An antibody Fv against bacterial phosphoenolpyruvate synthase: substitutions across the interface

The surface covered by this binder is a polar, heavily charged face of the target, made of strand residues and the loops beside them. Lysines, an arginine and several acidic residues lie close together there, with small residues between them and one greasy residue near the end of the chain. The target is phosphoenolpyruvate synthase from bacteria, an enzyme that makes phosphoenolpyruvate from pyruvate using ATP, and the sequence shown may be only one of its domains. Everything reported here, structures and outcomes alike, was computed; nothing was measured in a laboratory.

Target sequence: MSKTLIGRAAGQGTAKGTAKIILSEKEFSKFQAGDILVTKQTSPAWTPLFAVAKAVVTELGGILSHAAIVAREYGIPAVVGVKNATKEIEDGSRLEVSGNEGKVEII

Starting design, VH and VL: VH: QVQLQESGPGLVKPSETLSLTCTVSGSSISSYGWHWVRQPPGKGLEGLGVILKSGKTKYNSALMSRVTISKDNSKSQVSLKMSSLTAADTAVYYCARDDEDLGLDVWGQGTTVTVSS VL: DIQMTQSPSSLSASLGDRVTISCSASQGIKRYLNWYQQKPDGTVKLLIYYTSSLQSGVPSRFSGSGSGTDYTLTISSLQPEDIATYYCQQDLRLPFTFGGGTKLEIK

Predicted structure:
Amino acid sequence: MSKTLIGRAAGQGTAKGTAKIILSEKEFSKFQAGDILVTKQTSPAWTPLFAVAKAVVTELGGILSHAAIVAREYGIPAVVGVKNATKEIEDGSRLEVSGNEGKVEII
Amino acid sequence: QVQLQESGPGLVKPSETLSLTCTVSGSSISSYGWHWVRQPPGKGLEGLGVILKSGKTKYNSALMSRVTISKDNSKSQVSLKMSSLTAADTAVYYCARDDEDLGLDVWGQGTTVTVSS
Amino acid sequence: DIQMTQSPSSLSASLGDRVTISCSASQGIKRYLNWYQQKPDGTVKLLIYYTSSLQSGVPSRFSGSGSGTDYTLTISSLQPEDIATYYCQQDLRLPFTFGGGTKLEIK
């Protein structure tokens, strides 16, 4: 059953990929290159994940958040402020991230 | 070079379970999704389902009660099991690699399965 | 599941002709539409992904277009090796679904 989640456009572009729910730094090792990062919020310690992420989705933050700024710097799609993203998205599911529209589809 | 090779029985009886294996060389199977697609004689391609790189599966809704897709990363193999076969399941069965950006970018040669008494 | 309808089901054309094959989806698929070629020996390969992007090694006489629900594959100048059956496929939502195919023959 597909579902569309709404947030704020924070990094341009679109991507399809595998969701990886990362809730703390101790889970960083389970993130694989090309995954879509799904988390609550990010901070500078999280920046290495952006270098290999296909896209970023966060529950918190706006267009000036760490996630939004770093995603734009790395040129990857990002949607921030997606209410309940880490609960609505199952780890390992396939997503389509529409960074220009601020939308995430669970496919 | 990436190669996919399907193997399994060519002839199976009705009501039995089909078991096919796709052996992958030249590619990590943990980094991609893997589909099974079939084609009955004279008909089009019909997707059966996928195992995603995460291990999650999604199946064609018309067939989901009878289909199981699994993988074994250590053997570089992807498997299809389909129960309760009928003559309608006679088809060529393909495996295909799911590159999330490029769709089904590598296909096997296909293996013919005939369901007959 | 998203239903894909392809037309015509078969087509005969002369060498050098421009050939057009149509594909429609039961709902918008956001340009996540691929084209595959199946040769008479059963070999299948990807031709076009994301509506209009040519897969590596595909001749430039193949092109794709479309948006929303309606998509088109074009062969600008038909060659003998283009004898095949062509399938469209949506890859926005799992399970991926195919059109019914278009069998192309040369007069």

Residues are numbered sequentially along each chain shown, not by an antibody scheme. Binder residues are marked VH or VL; the others belong to the target.

In the starting model, VH covered one side of the site. VH K53 paired with D35 and VH K56 with E90, while VH S54 hydrogen-bonded to the backbone of G92. VH E100 reached K54, R94 and T18, VH D101 also paired with K54, VH D98 paired with R94, and VH L52 rested on R94. VL covered the other side. VL K30 sat between E96 and E105, VL Y32 lay over K16 and E96, and VL D91 paired with K16. Next to them, VL L92 touched E96, VL R93 touched S2, and VL L94 touched I107. Each candidate below was built on the working design of the moment, and was compared with it.

Candidate 1. The substitution was VL Y32R, in CDR-L1. Predicted affinity was far lower, and the working design stayed as it was. Y32 had lain against K16 and E96 and hydrogen-bonded to E96. For R32 the model gave no placement it could trust, so there were no new contacts to read. A likely reason is charge: arginine brought a second positive group up to K16, where the tyrosine had been neutral.

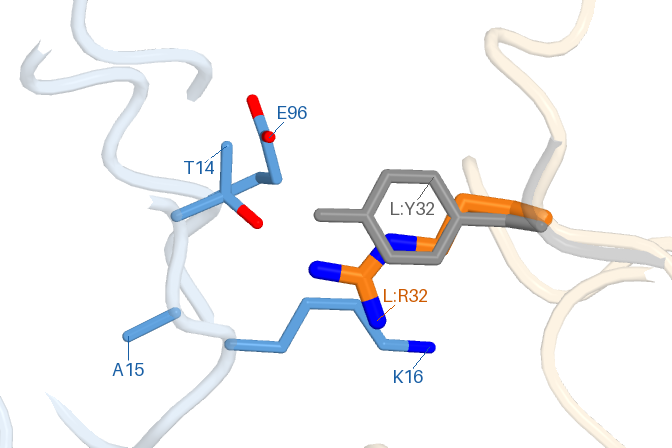
VL Y32R laid onto the earlier design's pose, near target K16 and E96, with the old side chain gray, the new one orange and the target's residues blue. These views use one predicted model apiece and draw its polar contacts as dashes; the text goes by what most predictions agree on, which may be fewer bonds.

Candidate 2. Here VH D101A was tried, in CDR-H3. It ranked far worse than the working design, which was kept. D101 had formed a salt bridge with K54 on the target. Alanine has no charge and could not have replaced that pairing, which probably contributed to the drop. The modelled complex was too uncertain to show what else had changed.

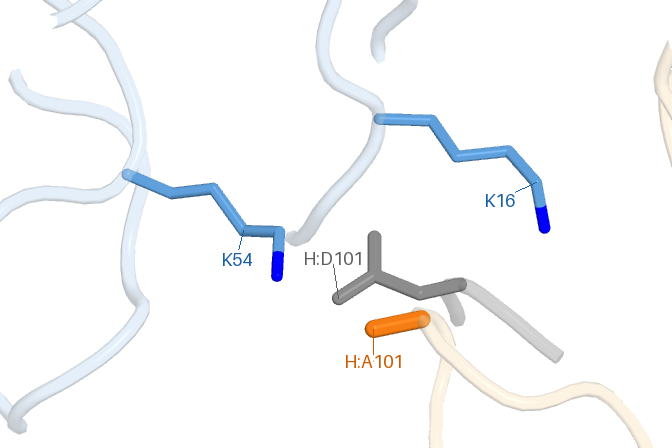
VH D101A, with target residues K16 and K54 drawn.

Candidate 3. VH L52F placed a larger, aromatic side chain in CDR-H2. The predicted effect was negative, though not drastic, and L52 was retained. Both leucine and phenylalanine rested on R94, so the direct contact survived. The losses lay elsewhere: VH E100 no longer hydrogen-bonded to the backbone of T18 or touched R94, and VL K30 lost its hydrogen bond to S98. The bulkier ring may have shifted the fit slightly, at the cost of these neighbors.

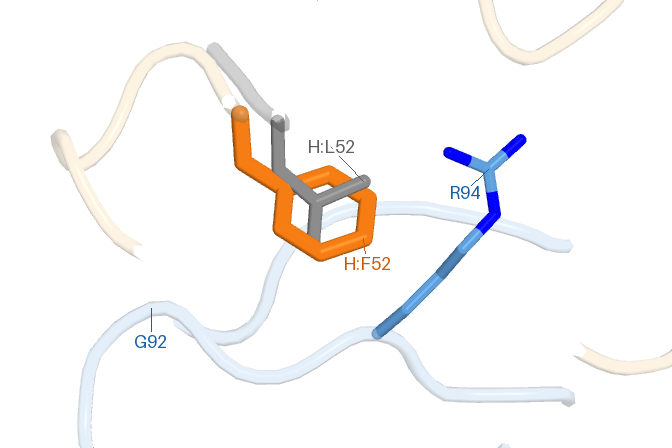
VH L52F, with target residues G92 and R94 drawn.

Candidate 4. The next substitution, VH K56H, was also in CDR-H2. It ranked about level with the working design and was not carried forward. K56 had paired with E90 and rested on G92 and S93. H56 kept its place against G92 and S93 and lay against E90 without the salt bridge, while its side chain gained a hydrogen bond to the backbone of D91. One polar contact may have made up for the other.

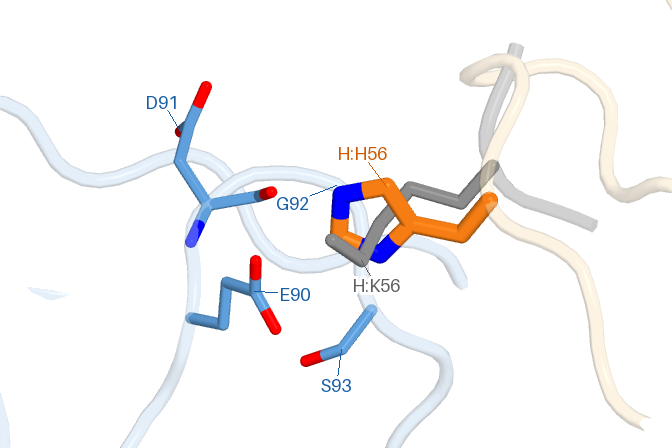
VH K56H, with target residues E90, D91, G92 and S93 drawn.

Candidate 5. VL R93L removed a positive charge from CDR-L3. Predicted affinity was essentially unchanged, and R93 stayed in the working design. The arginine had touched and hydrogen-bonded to S2, whereas the leucine lay against I107, a natural greasy partner. Around R94, contacts were exchanged: the backbones of VL D91 and VL L92 gained hydrogen bonds to it, while VH D98 and VH E100 lost their salt bridges with it. VL K30 also came near K103, another positive charge. These gains and losses may roughly have cancelled.

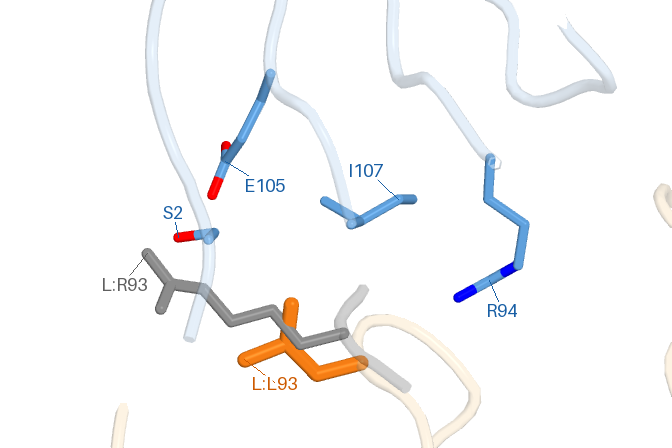
VL R93L, with target residues S2, R94, E105 and I107 drawn.

Candidate 6. VH E100N was a substitution in the middle of CDR-H3. The modelled interface deteriorated badly, so E100 was kept. This glutamate had been the busiest residue in the loop, with salt bridges to K54 and R94, hydrogen bonds to T18 and its backbone, and contact with G17. Asparagine is polar but uncharged, so the likeliest loss was the attraction to the two basic residues. No reliable pose was available to confirm it.

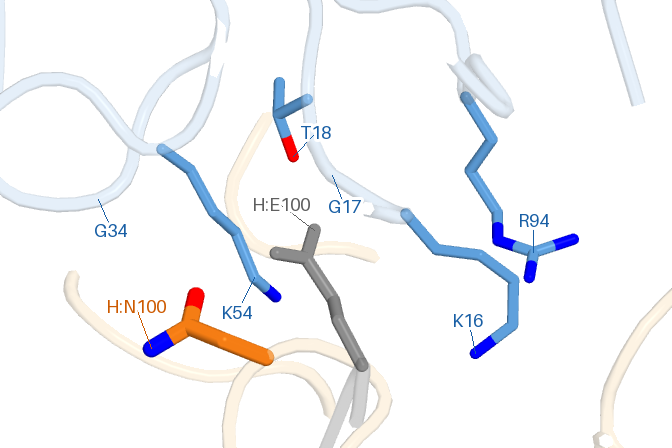
VH E100N, with target residues including G17, T18, K54 and R94 drawn.

Candidate 7. VH L102K changed a residue near the end of CDR-H3. It ranked better, and K102 was carried into the working design. Neither the leucine nor the lysine held a steady contact with the target, so the contacts did not explain the gain.

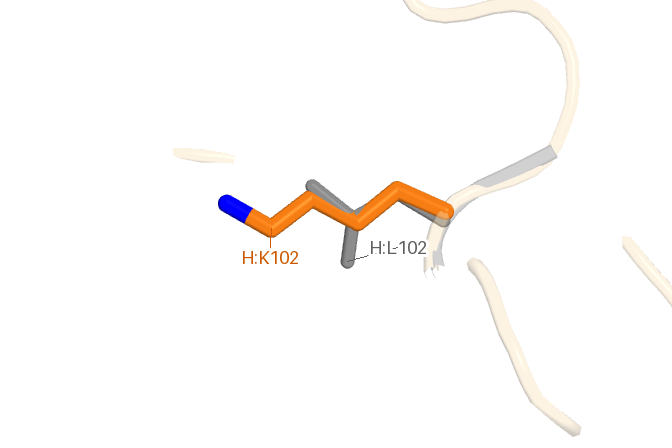
VH L102K, with no target residue close enough to be drawn.

Candidate 8. VL K30R exchanged one positively charged side chain for another in CDR-L1. Predicted affinity was lower, and K30 remained. Both residues formed salt bridges with E96 and E105, so the listed contacts looked the same before and after. They gave no reason for the drop; they showed only that keeping the charge was not enough to keep the rank.

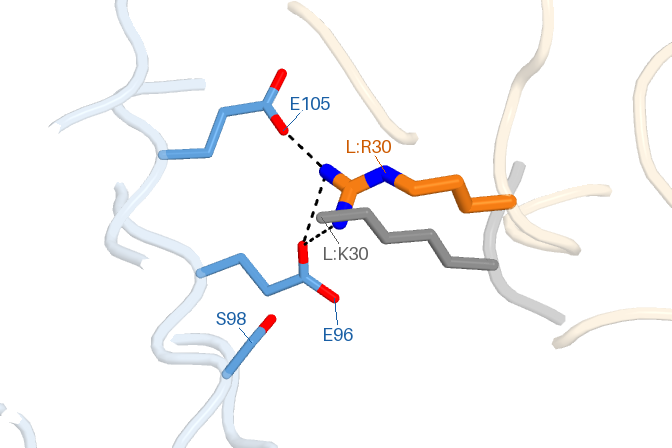
VL K30R, with target residues E96, S98 and E105 drawn.

Candidate 9. VL Y32T put a small polar residue at a CDR-L1 position already examined. The candidate ranked far worse, leaving Y32 in place. The tyrosine's cover over K16 and E96 and its hydrogen bond to E96 were gone, and the threonine made only slight contact with K16. Threonine does carry a hydroxyl, but it is much smaller than tyrosine and has no ring, so it probably could not fill the same space.

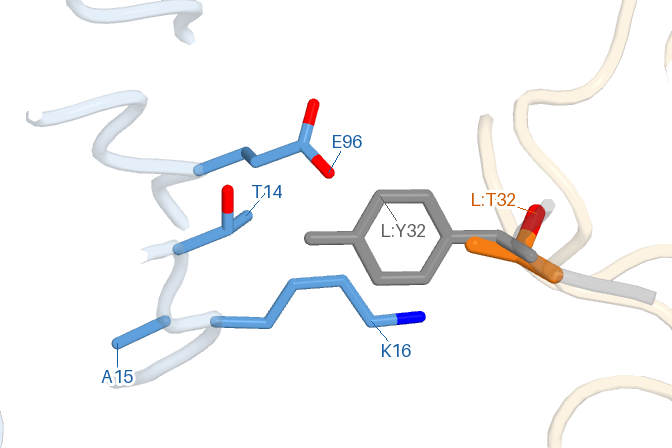
VL Y32T, with target residues T14, A15, K16 and E96 drawn.

Candidate 10. VH L52Q brought a polar side chain to the CDR-H2 position where phenylalanine had been tried. Its predicted effect was positive, and Q52 joined K102 in the working design. Like the leucine before it, the glutamine rested on R94. The surroundings changed more: the backbone of VH E100 gained a hydrogen bond to K16, and those of VL D91 and VL L92 gained hydrogen bonds to R94. In exchange, VH D98 lost its salt bridge with R94, VH E100 no longer touched R94, and VH K56 no longer touched S93. A polar side chain may simply suit the charged arginine better than a greasy one.

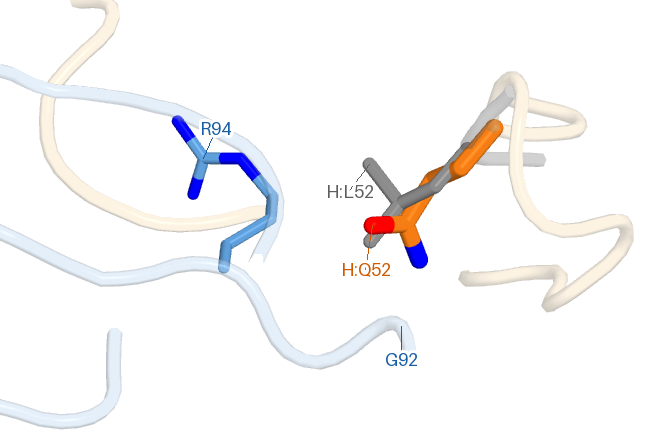
VH L52Q, with target residues G92 and R94 drawn.

Candidate 11. VH E100D kept the negative charge in CDR-H3 but shortened the side chain. It ranked worse, and E100 was retained. Aspartate preserved the salt bridge with K54, the contact with G17 and the backbone hydrogen bond to K16. What disappeared were the side chain's hydrogen bonds to T18 and to the T18 backbone. The shorter acid probably could not reach both K54 and T18.

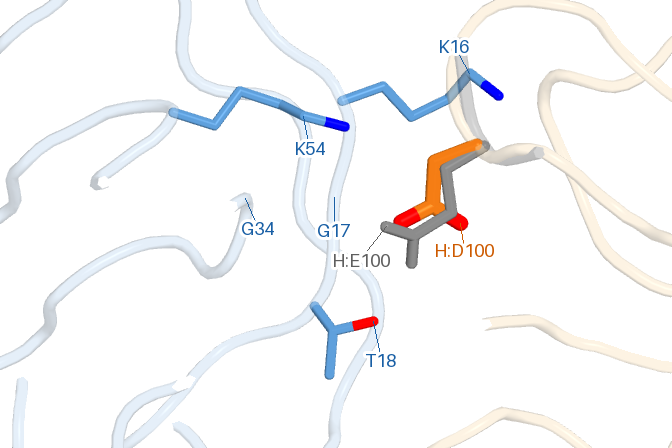
VH E100D, with target residues including K16, G17, T18 and K54 drawn.

Candidate 12. VL R93L was tried again, now alongside Q52 and K102. Once more the ranking hardly moved, and R93 stayed. In this background the arginine had paired with E105 rather than touching S2. Leucine gave up that salt bridge and lay against I107, and VL K30 again came near the like-charged K103. The greasy contact may have offset the lost charge pairing without adding to it.

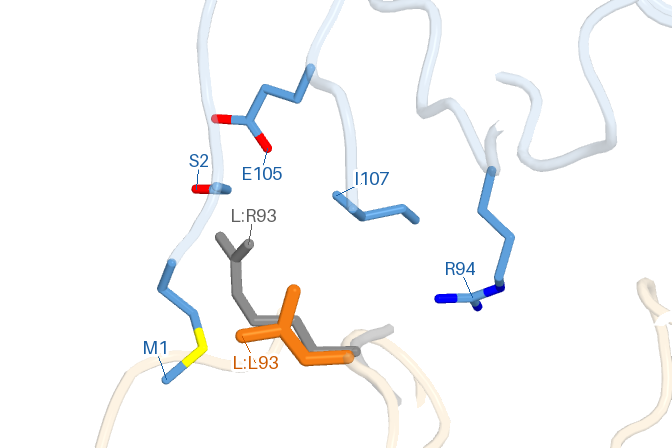
VL R93L in the updated design, with target residues including S2, E105 and I107 drawn.

Candidate 13. VL L92P introduced proline into CDR-L3. The modelled interface deteriorated sharply, and L92 was kept. The leucine had rested on I107 while its backbone hydrogen-bonded to R94; the proline only grazed K16, R94 and I107. VL D91 lost its backbone hydrogen bond to K16, though it gained a salt bridge with R94, and VH Q52 came away from R94. Proline stiffens the backbone, which may have disturbed a loop that relied on its backbone for contact.

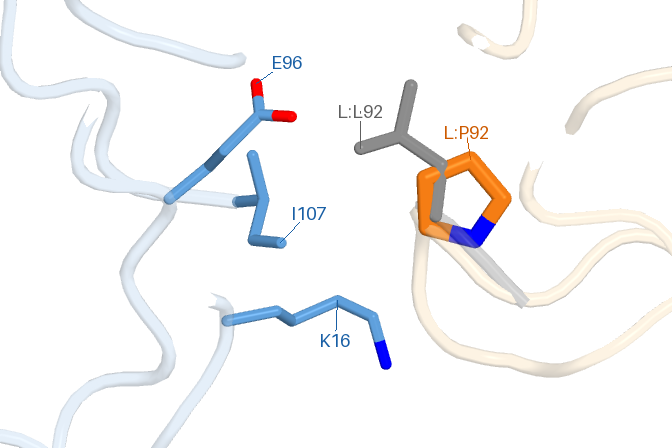
VL L92P, with target residues K16, E96 and I107 drawn.

Candidate 14. VL R93Y placed an aromatic residue beside L92 in CDR-L3. It ranked better than the working design, and Y93 was adopted. The arginine had paired with E105. Tyrosine replaced the salt bridge with a hydrogen bond to E105, and also lay against both E105 and I107. Its mix of a greasy ring and a polar hydroxyl probably suited this spot, where an acid and an isoleucine sit together.

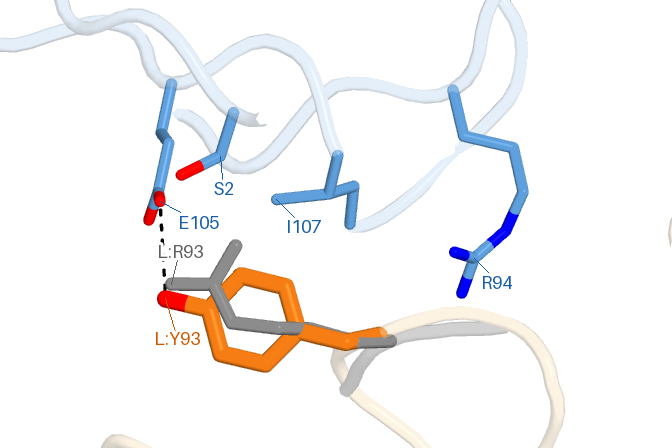
VL R93Y, with target residues S2, R94, E105 and I107 drawn.

Candidate 15. VH E100D was repeated with Y93 in place. Predicted affinity was again lower, and the glutamate stayed. As before, aspartate held the salt bridge with K54 and the backbone hydrogen bond to K16, but lost both hydrogen bonds at T18. It now lay against K16 instead of G17. The same inference fits: the charge was right, but the side chain was too short.

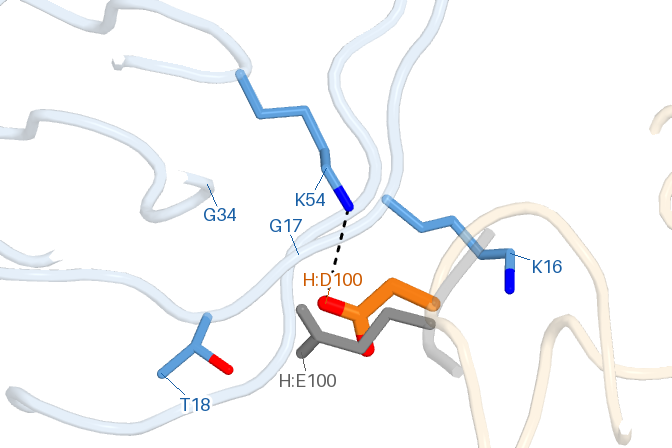
VH E100D in the design carrying VL Y93, with target residues including K16, T18 and K54 drawn.

Candidate 16. VL Y32I replaced the CDR-L1 tyrosine with a greasy, branched residue. This ranked far worse, and Y32 was kept. Isoleucine still covered K16 but lost all contact with E96, including the hydrogen bond. VH Q52 left R94 and VL D91 lost its backbone hydrogen bond to K16, while VL D91 gained a salt bridge with R94 and VH K56 came to rest on E90. Isoleucine has no polar group to offer E96, which probably mattered more than the new contacts.

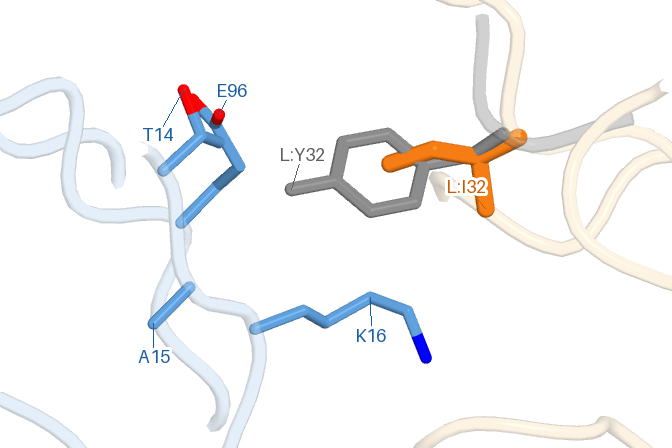
VL Y32I, with target residues T14, A15, K16 and E96 drawn.

Candidate 17. VH K53T removed a positive charge from CDR-H2. The predicted effect was negative, and K53 remained in the working design. The lysine had rested on T18 and paired with D35; the threonine hydrogen-bonded to T18 but left D35 without its partner. VH E100 also lost its hydrogen bonds to T18 and its backbone, touching K16 instead. The missing charge opposite D35 is the plainest explanation.

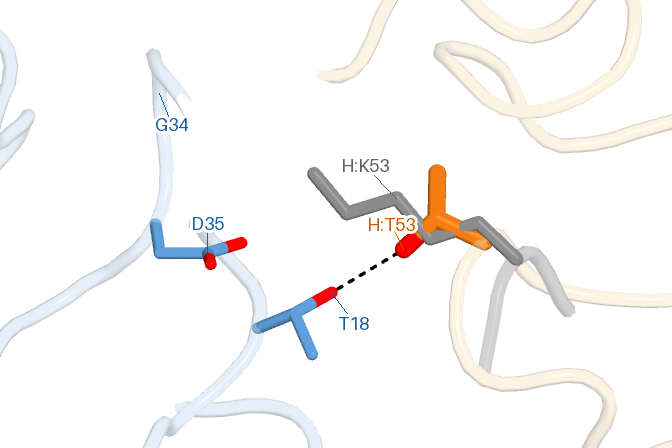
VH K53T, with target residues T18, G34 and D35 drawn.

Candidate 18. VL Y93S reduced the CDR-L3 tyrosine to a small polar residue. Predicted affinity was far lower, and Y93 was kept. The tyrosine's contacts with E105 and I107 vanished, leaving the serine with a faint touch on R94. VL L92 lost contact with E96, the backbone of VH E100 lost its hydrogen bond to K16, and VL K30 moved near K103. New contacts from VH K56 to E90 and from VL F96 to R94 did not compensate. Serine was probably too small to cover this spot.

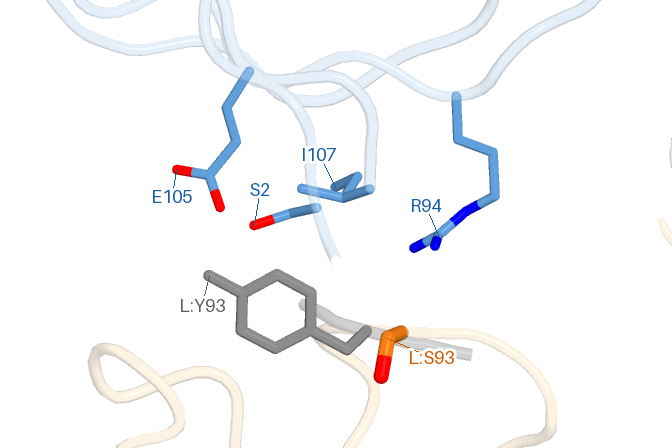
VL Y93S, with target residues S2, R94, E105 and I107 drawn.

The best design overall was therefore the one carrying VH L52Q, VH L102K and VL R93Y. It ranked far better than the starting design, and its modelled interface was a confident one.

Final design, VH and VL: VH: QVQLQESGPGLVKPSETLSLTCTVSGSSISSYGWHWVRQPPGKGLEGLGVIQKSGKTKYNSALMSRVTISKDNSKSQVSLKMSSLTAADTAVYYCARDDEDKGLDVWGQGTTVTVSS VL: DIQMTQSPSSLSASLGDRVTISCSASQGIKRYLNWYQQKPDGTVKLLIYYTSSLQSGVPSRFSGSGSGTDYTLTISSLQPEDIATYYCQQDLYLPFTFGGGTKLEIK

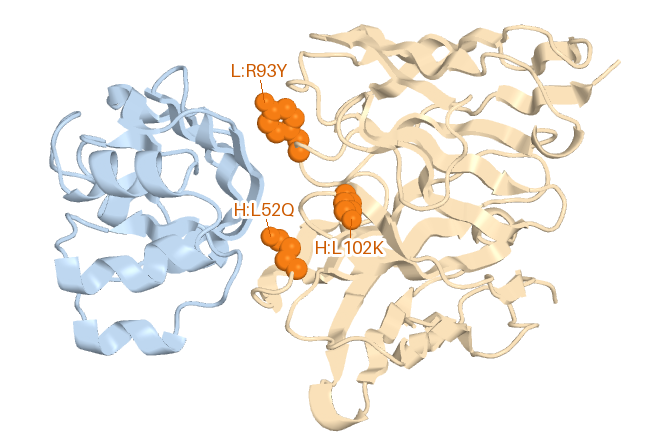
The whole final complex, with the target pale blue, the binder pale orange and the side chains that differ from the start shown as orange spheres.

What this target wants from a binder, as far as the predictions go, is charge matched to charge, with a few side chains of the right size and mixed character. On the VH side they favored an acid at 100 long enough to reach both K54 and T18: aspartate was worse and asparagine far worse. They also favored an acid at 101 facing K54, and a lysine at 53 facing D35, though only one alternative was tried at each. Position 52, over R94, favored polar glutamine over leucine, with phenylalanine worse than leucine. Position 56 was more tolerant, since lysine and histidine ranked alike. Lysine at 102 was favored over leucine for reasons the contacts did not reveal.

On the VL side, position 32 needed tyrosine, which covers K16 and also hydrogen-bonds to E96; arginine, threonine and isoleucine all ranked far worse. Position 93 favored tyrosine against E105 and I107, with arginine and leucine behind it and about equal, and serine far behind the tyrosine. Position 30 favored lysine over arginine, although both paired with the same acids. Position 92 favored leucine, and the predictions spoke strongly against proline there.

The substitutions to avoid, on this evidence, are those that add positive charge beside K16, remove the acids facing K54, shrink the tyrosines at VL 32 and 93, or stiffen the backbone at VL 92. VH S54, VL D91 and VL L94 also touched the target in the final model, but none was varied, so their importance remains open.